Q: The target is the UPF0173 metal-dependent hydrolase E3D81_07530 from Sphingobacterium.

Target sequence: MKYTYYGHACFEFDFDGTKVLLDPFITYNPIAKEVKAEDLAPDYIFLTHGHEDHVADMVTVQKKKNATVAAIVETANWVKNQGVHADKVIDFNLGGTLNLPFGKVKMVFAAHSNSTPDGSYGGFPVGFVFIVKGKTIYVSGDTALTMEMKLLERYQVDYAFLPIGGHYTMDAEDAVIAAQFIKCKHVVGTHFNSFPPIEIDEIAVEKLFSEADVDLTLPEIGKSYEL

Starting minibinder: RRLTPRERQVRRMLRFLLREGRPALTGDEREALARLARPARNAIAGRVNAQMAINILSGFAERYLPPGLRRAFRRVARQ

Modelled complex:
């Protein structure tokens, strides 16, 4: 199994031929110059919340293969209002688990905010725990460091996708603590360098994780990695 | 109603892209710009966070405008 990073919080998982895209924001991301949203053809799209920088390309990528879109109830209502057919929209809520052909997905807490692009209530912001073929992958979404991350220890998370940019989310120092709360030694950094307030010192950040004995990947845009 | 400073900034940025930026864009890039009109107008109307609209418009300009127009855009955005 592998993932490809498209910048900001946008990842595409390849679960042995099933393409699962998170938070499509590519077209308007100034650091994603080598990637076109129109070239993506996911089977599934998962949205952590309805902020524009997580959903701006949702319609564009959904149309390609008529992807199934999954989100918290209120964000999923917004998805339907964008013209995605209701039979291609799955809503669920915090603590719920989807049983899908590729595996299980659990919706978990994220400490952020959620409004949809029209300013409507989006529900809670969320993360996802993907349980696929004996691997457990946590995608936190945009979040602060939170005590609820300790509840994830029981999943034996193999990879944690965590924001490290600060300002709008936890910073890298807090993300090290999050990895320790989760008991995960493999972190993939998200939500960094896209805009000036979330630019990071990559050398300093890599040092923070190394000193905590946590393996950090700062993924390159357009590149694929083994899970 | 009176616009906040950030809402006025969104309006300036959108106007610049539509008037000065658009002639330098490809057809596909013009379509991407057209899709920004609604979120930008929602921000100007106060329905959504204006800083998010500033970020999105800035990202578009930095990615698709030629260098001279990028410099002009930054100047307009800072007014």
């Amino acid at each position: 199994m592998k993932y490809t990073y498209y910048g900001h919080a946008c990842f595409e998982f390849d679960f042995d031929g099933t393409k699962v895209l998170l938070d499509p924001f590519i077209t308007y991301n100034p650091i994603a110059k080598e990637v076109k949203a129109e070239d993506l053809a996911p089977d599934y799209i998962f949205l952590t919340h309805g902020h524009e920088d997580h959903v701006a390309d949702m319609v564009t990528v959904q149309k390609k293969k008529n992807a199934t879109v999954a989100a918290i109830v209120e964000t999923a209502n917004w998805v339907k209002n964008q013209g995605v057919h209701a039979d291609k929209v799955i809503d669920f809520n915090l603590g719920g688990t989807l049983n899908l052909p590729f595996g299980k997905v659990k919706m978990v807490f994220a400490a952020h905010s959620n409004s949809t692009p029209d300013g409507s209530y989006g529900g809670f912001p969320v993360g996802f725990v993907f349980i696929v073929k004996g691997k457990t992958i946590y995608v936190s979404g945009d979040t602060a460091l939170t005590m609820e991350m300790k509840l994830l220890e029981r999943y034996q998370v193999d990879y944690a996708f965590l924001p490290i940019g600060g300002h709008y989310t936890m910073d890298a120092e807090d993300a090290v603590i999050a990895a320790q709360f989760i008991k995960c030694k493999h972190v993939v950094g998200t939500h960094f360098n896209s805009f000036p307030p979330i630019e990071i010192d990559e050398i300093a950040v890599e040092k923070l994780f190394s000193e905590a004995d946590v393996d950090l990947t700062l993924p390159e845009i357009g590149k694929s990695y083994e899970l | 109603r009176r616009l906040t400073p950030r809402e006025r900034q969104v309006r300036r940025m959108l106007r610049f892209l539509l008037r000065e930026g658009r002639p330098a864009l490809t057809g596909d890039e013009r379509e991407a710009l057209a899709r920004l009109a609604r979120p930008a107008r929602n921000a100007i109307a106060g329905r959504v966070n204006a800083q998010m609209a500033i970020n999105i418009l800035s990202g578009f300009a930095e990615r698709y405008l030629p260098p001279g127009l990028r410099r002009a855009f930054r100047r307009v955005a800072r007014q």

A: All structures and binding effects here are predicted by computer rather than measured.

Q: What does Arg35Tyr do to the binder?

A: It comes out far behind the starting design in the prediction. Arg35, in the binder's second helix, hydrogen-bonds to target Tyr28, whereas the variant has no reliable docking arrangement. A rigid, neutral ring may be a poor substitute for arginine's flexible reach and charge.

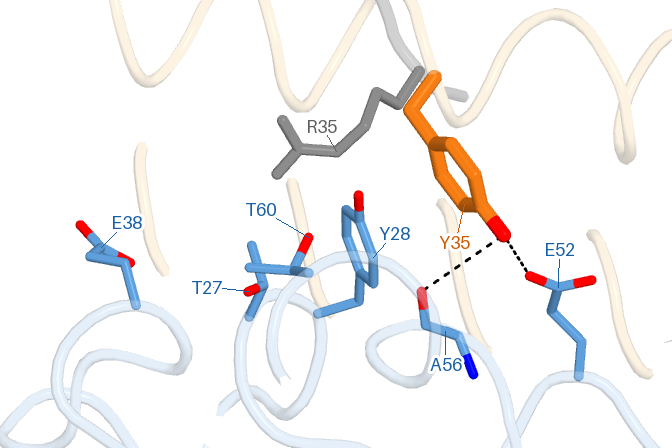
Arg35Tyr near target Tyr28 and Thr60, with the old side chain gray, the new one orange and target residues blue. These views use one predicted model apiece and draw its polar contacts as dashes; some don't hold up in repeat predictions, and the text doesn't count them.

Q: How about Ala32Ile + Arg35Glu + Arg38Pro?

A: By the score, it is far inferior to the start. In the binder, Ala32 and Arg35 originally engage target Tyr28, and Arg38 grazes target Gln82. The variant cannot be placed with confidence. Added bulk, charge reversal or proline's disruption of the second helix could each contribute.

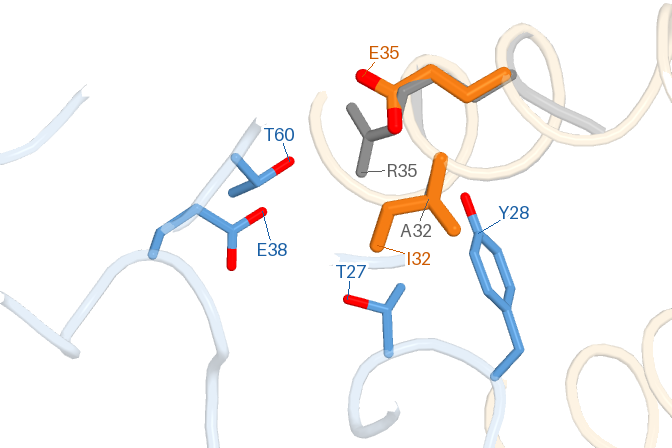
Arg35Glu + Ala32Ile overlaid on the earlier pose, near target Thr27, Tyr28 and Glu38.

Q: And Val48Phe?

A: That comes out behind the start in the prediction. The binder's loop residue Val48 rests against target Asp118, while phenylalanine meets target Glu52 in a different pose. The ring may be too large for the original fit.

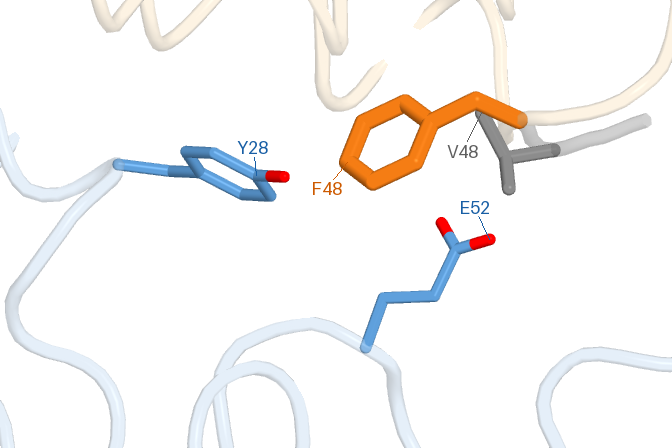
Val48Phe near target Tyr28 and Glu52, with the old binder overlaid on the new pose.

Q: What happens with Gln51Trp?

A: It is far inferior to the start by the score. Gln51, in the binder's third helix, only brushes target Tyr168, yet tryptophan leaves no dependable pose. So faint a contact does not explain the loss.

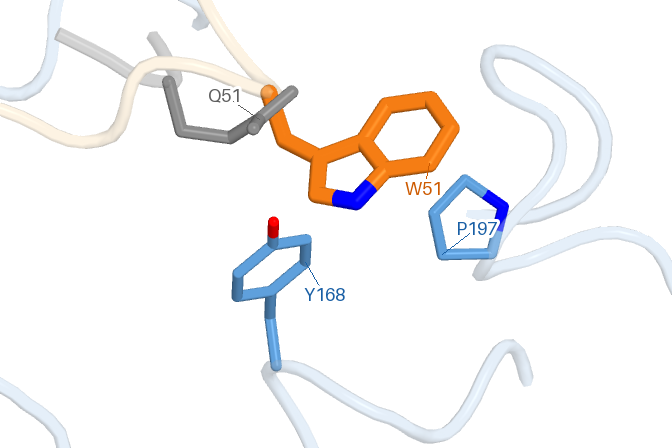
Gln51Trp beside target Tyr168 and Pro197.

Q: What about Leu36Tyr + Arg47Leu + Gly59Met?

A: The prediction puts it far behind the start. Binder Leu36 originally lies against target Tyr28, while binder Arg47 skims target Asp118 and Gly119, and binder Gly59 skims Tyr28 and Pro30 of the target. The variant's placement is uncertain. Crowding around Tyr28 is plausible, but no substitution is isolated.

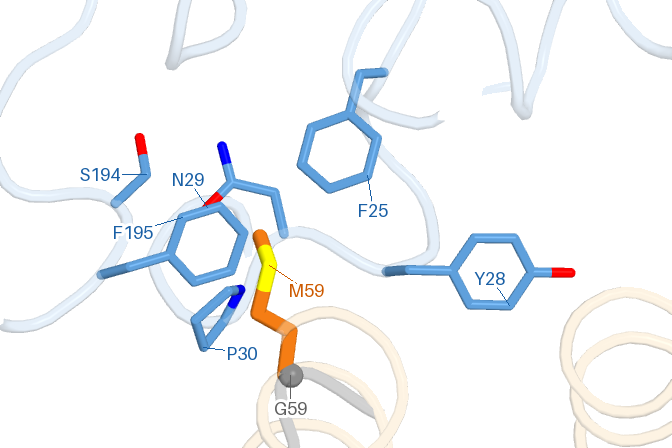
Gly59Met overlaid on the earlier pose, near target Tyr28, Pro30 and Phe195.

Q: How does Arg47His + Gln51Phe + Phe60Val fare?

A: It too is far inferior by the score. Binder Arg47 and Gln51 are peripheral, but Phe60 in the third helix presses against target Tyr28. No trustworthy pose emerges. Shrinking that ring to valine may remove useful packing, although the other substitutions could also matter.

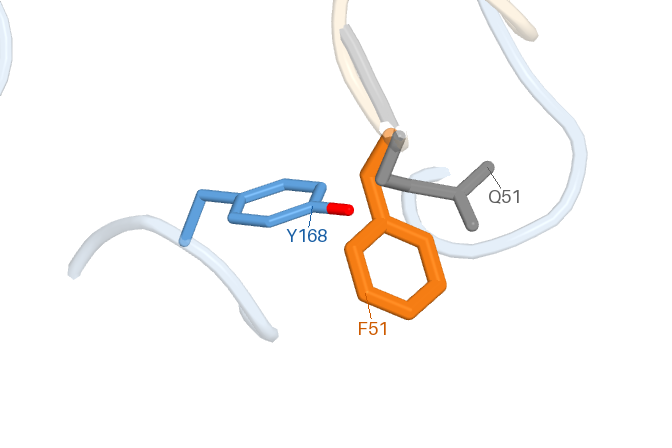
Gln51Phe overlaid on the earlier pose, beside target Tyr168.

Q: And Gly59Trp + Glu62Leu?

A: This pair comes out far behind in the prediction, so the start remains the current lead. Binder Gly59 lightly touches target Tyr28 and Pro30, and binder Glu62 grazes target Pro30 and Lys33. The new contacts cannot be assigned reliably. Tryptophan may lack room, and leucine may forfeit a weak attraction to the lysine.

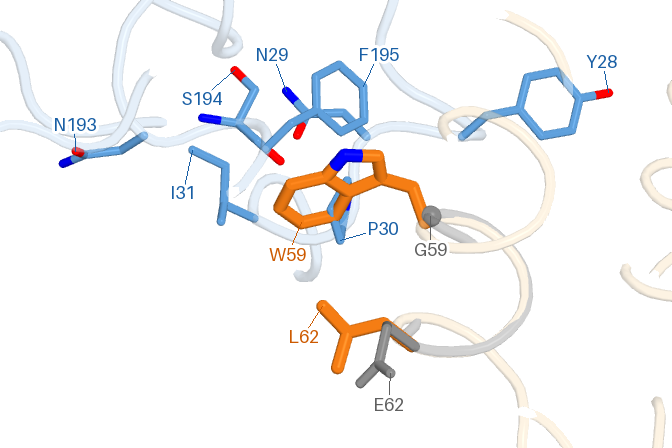
Gly59Trp + Glu62Leu overlaid on the earlier pose, near target Tyr28, Pro30 and Phe195.

Q: What does Ile56Met + Tyr64Phe do?

A: It is superior by the score and becomes the current lead. In the binder's third helix, Met56 keeps isoleucine's contacts with target Tyr28 and Glu52, though not Phe25. Binder Phe64 rests against target Thr27, where tyrosine's hydroxyl makes a hydrogen bond to the backbone. Binder Arg35 also switches its hydrogen bond from target Tyr28 to Thr60. Unbranched methionine may settle more easily here, but neither substitution can take sole credit.

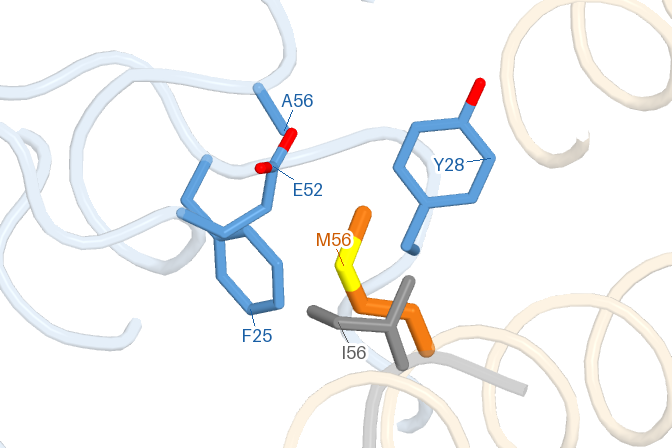
Ile56Met among target Phe25, Tyr28 and Glu52.

Q: On that background, what about Arg38Asn + Asn55Trp + Phe64Thr?

A: It comes out behind the current lead in the prediction. Binder Asn55 touches target Phe195, and tryptophan extends this to Pro196 and Pro197. However, binder position 38 loses the lead's hydrogen bond to target Gln82, and position 64 loses target Thr27. The pose shifts, bringing binder Thr26 and Asp28 against target Glu38 while giving up some packing at target Tyr28 and Glu52. Those losses may mask any benefit from tryptophan.

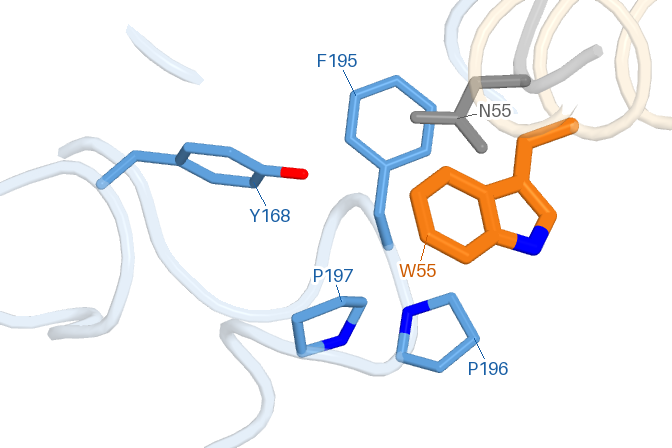
Asn55Trp beside target Phe195, Pro196 and Pro197.

Q: And Asn55Tyr alone?

A: In the prediction it comes out ahead, and it joins the current lead. Tyrosine keeps the contact with target Phe195, adds packing against Pro197 and Tyr168, and hydrogen-bonds to the latter. An aromatic side chain seems to cover this ring-rich target patch better than small, polar asparagine.

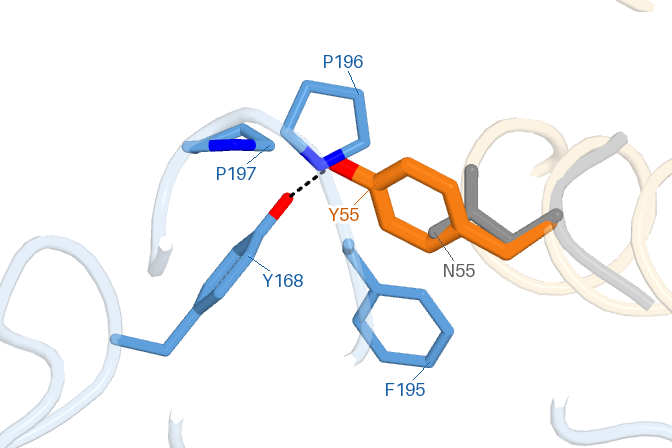
Asn55Tyr with target Tyr168, Phe195 and Pro197.

Q: How does Pro39Phe + Val48Thr + Gly59Ala compare?

A: By the score it is superior, and all three substitutions are carried forward. Binder Phe39 and Thr48 retain target Glu52 and Asp118, respectively, and both gain target Pro117. Binder Ala59 sits against target Tyr28 and Pro30, which glycine hardly reaches, and alanine generally stabilizes helices better.

Together these gains seem to outweigh the costs: binder Tyr55 loses target Tyr168, and binder Met52 loses target Glu52. Like charges also approach, with binder Asp28 near target Glu38, and binder Arg35, now touching target Val59, near target Lys63.

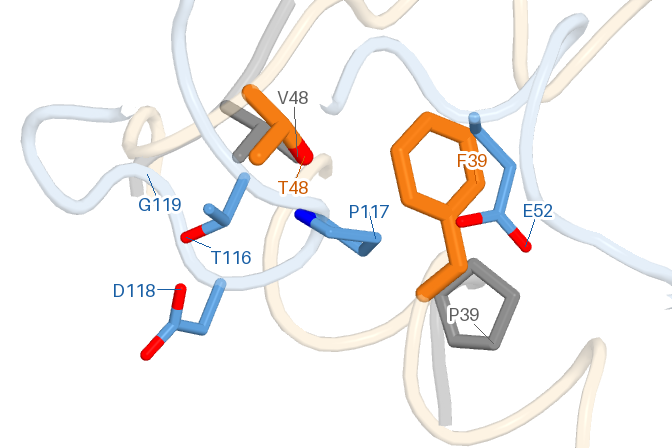
Val48Thr + Pro39Phe near target Glu52, Pro117 and Asp118.

Q: What about Phe39Asn + Tyr55Lys + Arg63Tyr?

A: It falls far behind the current lead in the prediction. The binder gives up the rings facing target Pro117 and Phe195. It also loses Arg63, which hydrogen-bonds to the target backbone at Ile26, Thr27, Ala32, Lys33 and Val35, a network that tyrosine's hydroxyl cannot reproduce. No reliable pose remains, and any of these losses could be responsible.

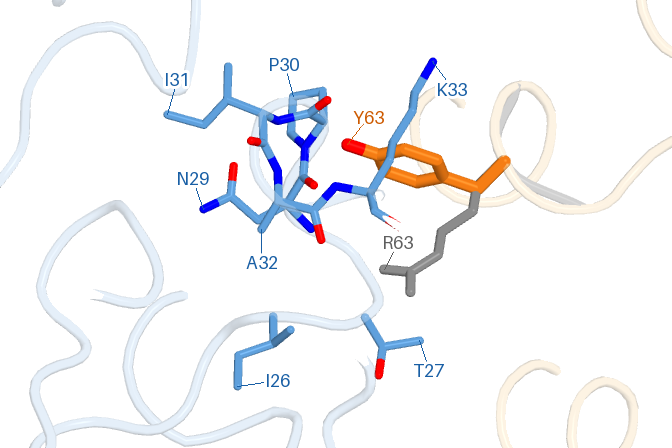
Arg63Tyr overlaid on the earlier pose, near target Ile26, Thr27, Ala32 and Lys33.

Q: What happens with Met56Phe?

A: The variant is inferior by the score. Phenylalanine keeps target Phe25, Tyr28 and Glu52, all touched by methionine in the current lead, and adds Asp53 and Phe195. Binder Met52 gains target Tyr168. But binder Ala32 loses its backbone hydrogen bond and packing with target Tyr28, and binder Arg35 leaves target Val59. The rigid ring may gain its contacts at the second helix's expense.

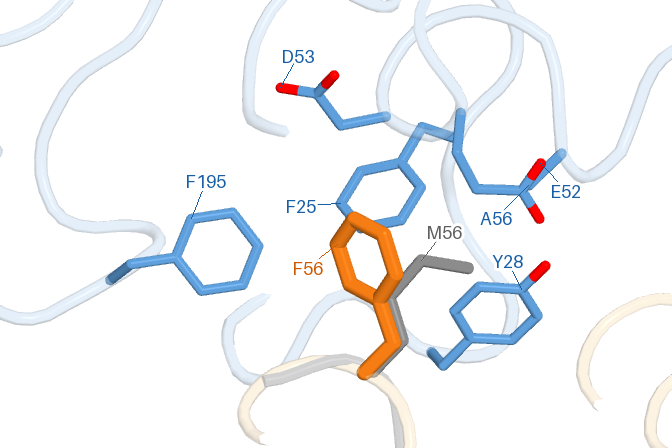
Met56Phe among target Phe25, Tyr28, Glu52, Asp53 and Phe195.

Q: And Ala32Leu + Thr48His?

A: That pair comes out far behind the current lead in the prediction. Binder Leu32 keeps the backbone hydrogen bond to target Tyr28 but leans on Thr27 instead. Binder His48 still touches target Pro117 and trades packing on Asp118 for hydrogen bonds to the target backbone at Thr116, Pro117 and Gly119. Binder Phe39 loses Pro117. Disturbed packing may matter, but the contacts do not fully explain so large a drop.

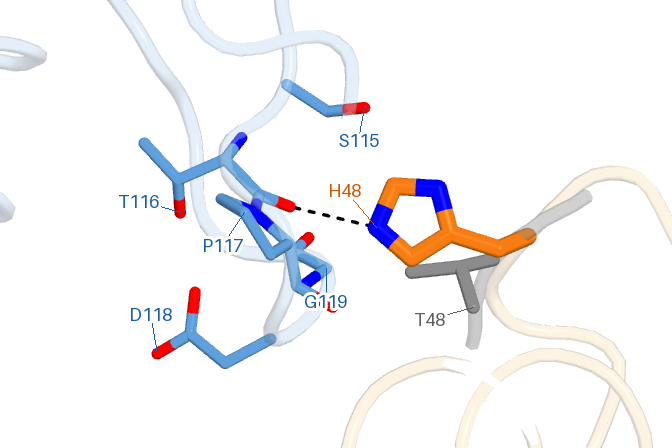
Thr48His beside target Thr116, Pro117, Asp118 and Gly119.

Q: How about Tyr55Leu + Met56Glu + Arg63Phe?

A: By the score, it is far inferior to the current lead, and its placement is unreliable. Leucine removes the ring facing target Phe195, glutamate puts a negative charge where methionine meets target Glu52, and phenylalanine cannot donate arginine's hydrogen bonds to the target backbone. Each is a plausible cause.

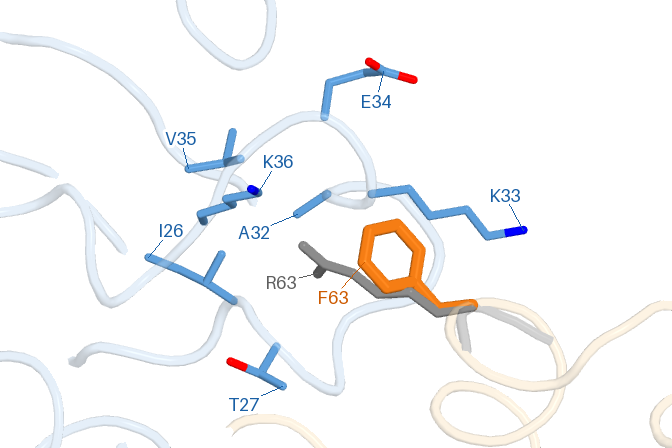
Arg63Phe overlaid on the earlier pose, near target Ile26, Thr27, Lys33 and Val35.

Q: What does Tyr55Asp do?

A: It comes out behind the current lead in the prediction. Tyrosine spans target Phe195, Pro196 and Pro197, whereas aspartate reaches only Phe195, and binder Met52 loses its own contact with that residue. A short, charged side chain appears poorly suited to this nonpolar patch.

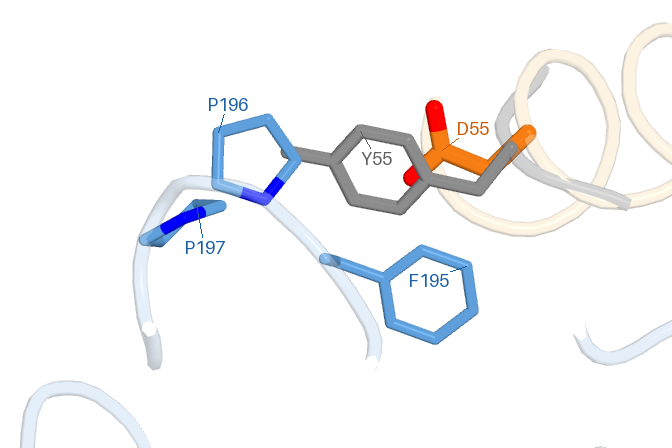
Tyr55Asp beside target Phe195, Pro196 and Pro197.

Q: Which design is best overall?

A: The one carrying Pro39Phe + Val48Thr + Asn55Tyr + Ile56Met + Gly59Ala + Tyr64Phe. It is far superior to the start by the score, and its interface is predicted with confidence.

Final sequence: RRLTPRERQVRRMLRFLLREGRPALTGDEREALARLARFARNAIAGRTNAQMAIYMLSAFAERFLPPGLRRAFRRVARQ

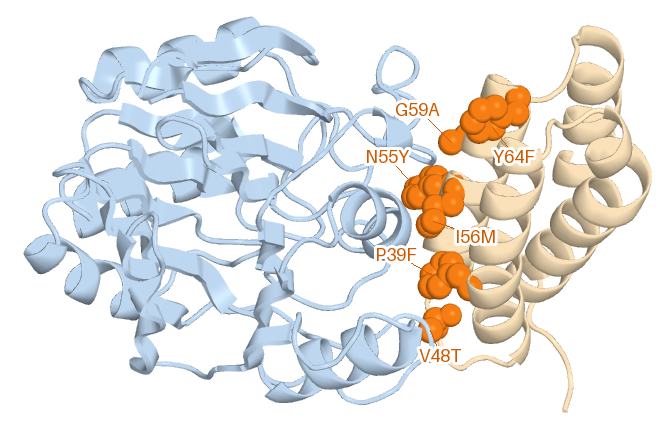
The final complex, with the target pale blue, the binder pale orange and side chains that differ from the start as orange spheres.

Q: What does this target want from a binder?

A: The predictions favor a close fit around target Tyr28, made by small binder residues at 32 and 59, hydrophobic Leu36 and Phe60, and flexible methionine rather than phenylalanine at 56. They favor binder Tyr55 over asparagine or aspartate against target Phe195 to Pro197. With support only from combined substitutions, they also favor binder Phe39 and Thr48 at target Pro117, binder Phe64 at target Thr27, and keeping binder Arg63 as a hydrogen-bond donor to the target backbone.

They argue against tyrosine in place of binder Arg35, large rings at 48, 51 or 56, and aspartate at 55. Bulk at 32 or 59 is suspect too, though never isolated. Across these predictions, extra contacts seem to help when the existing fit around target Tyr28 survives.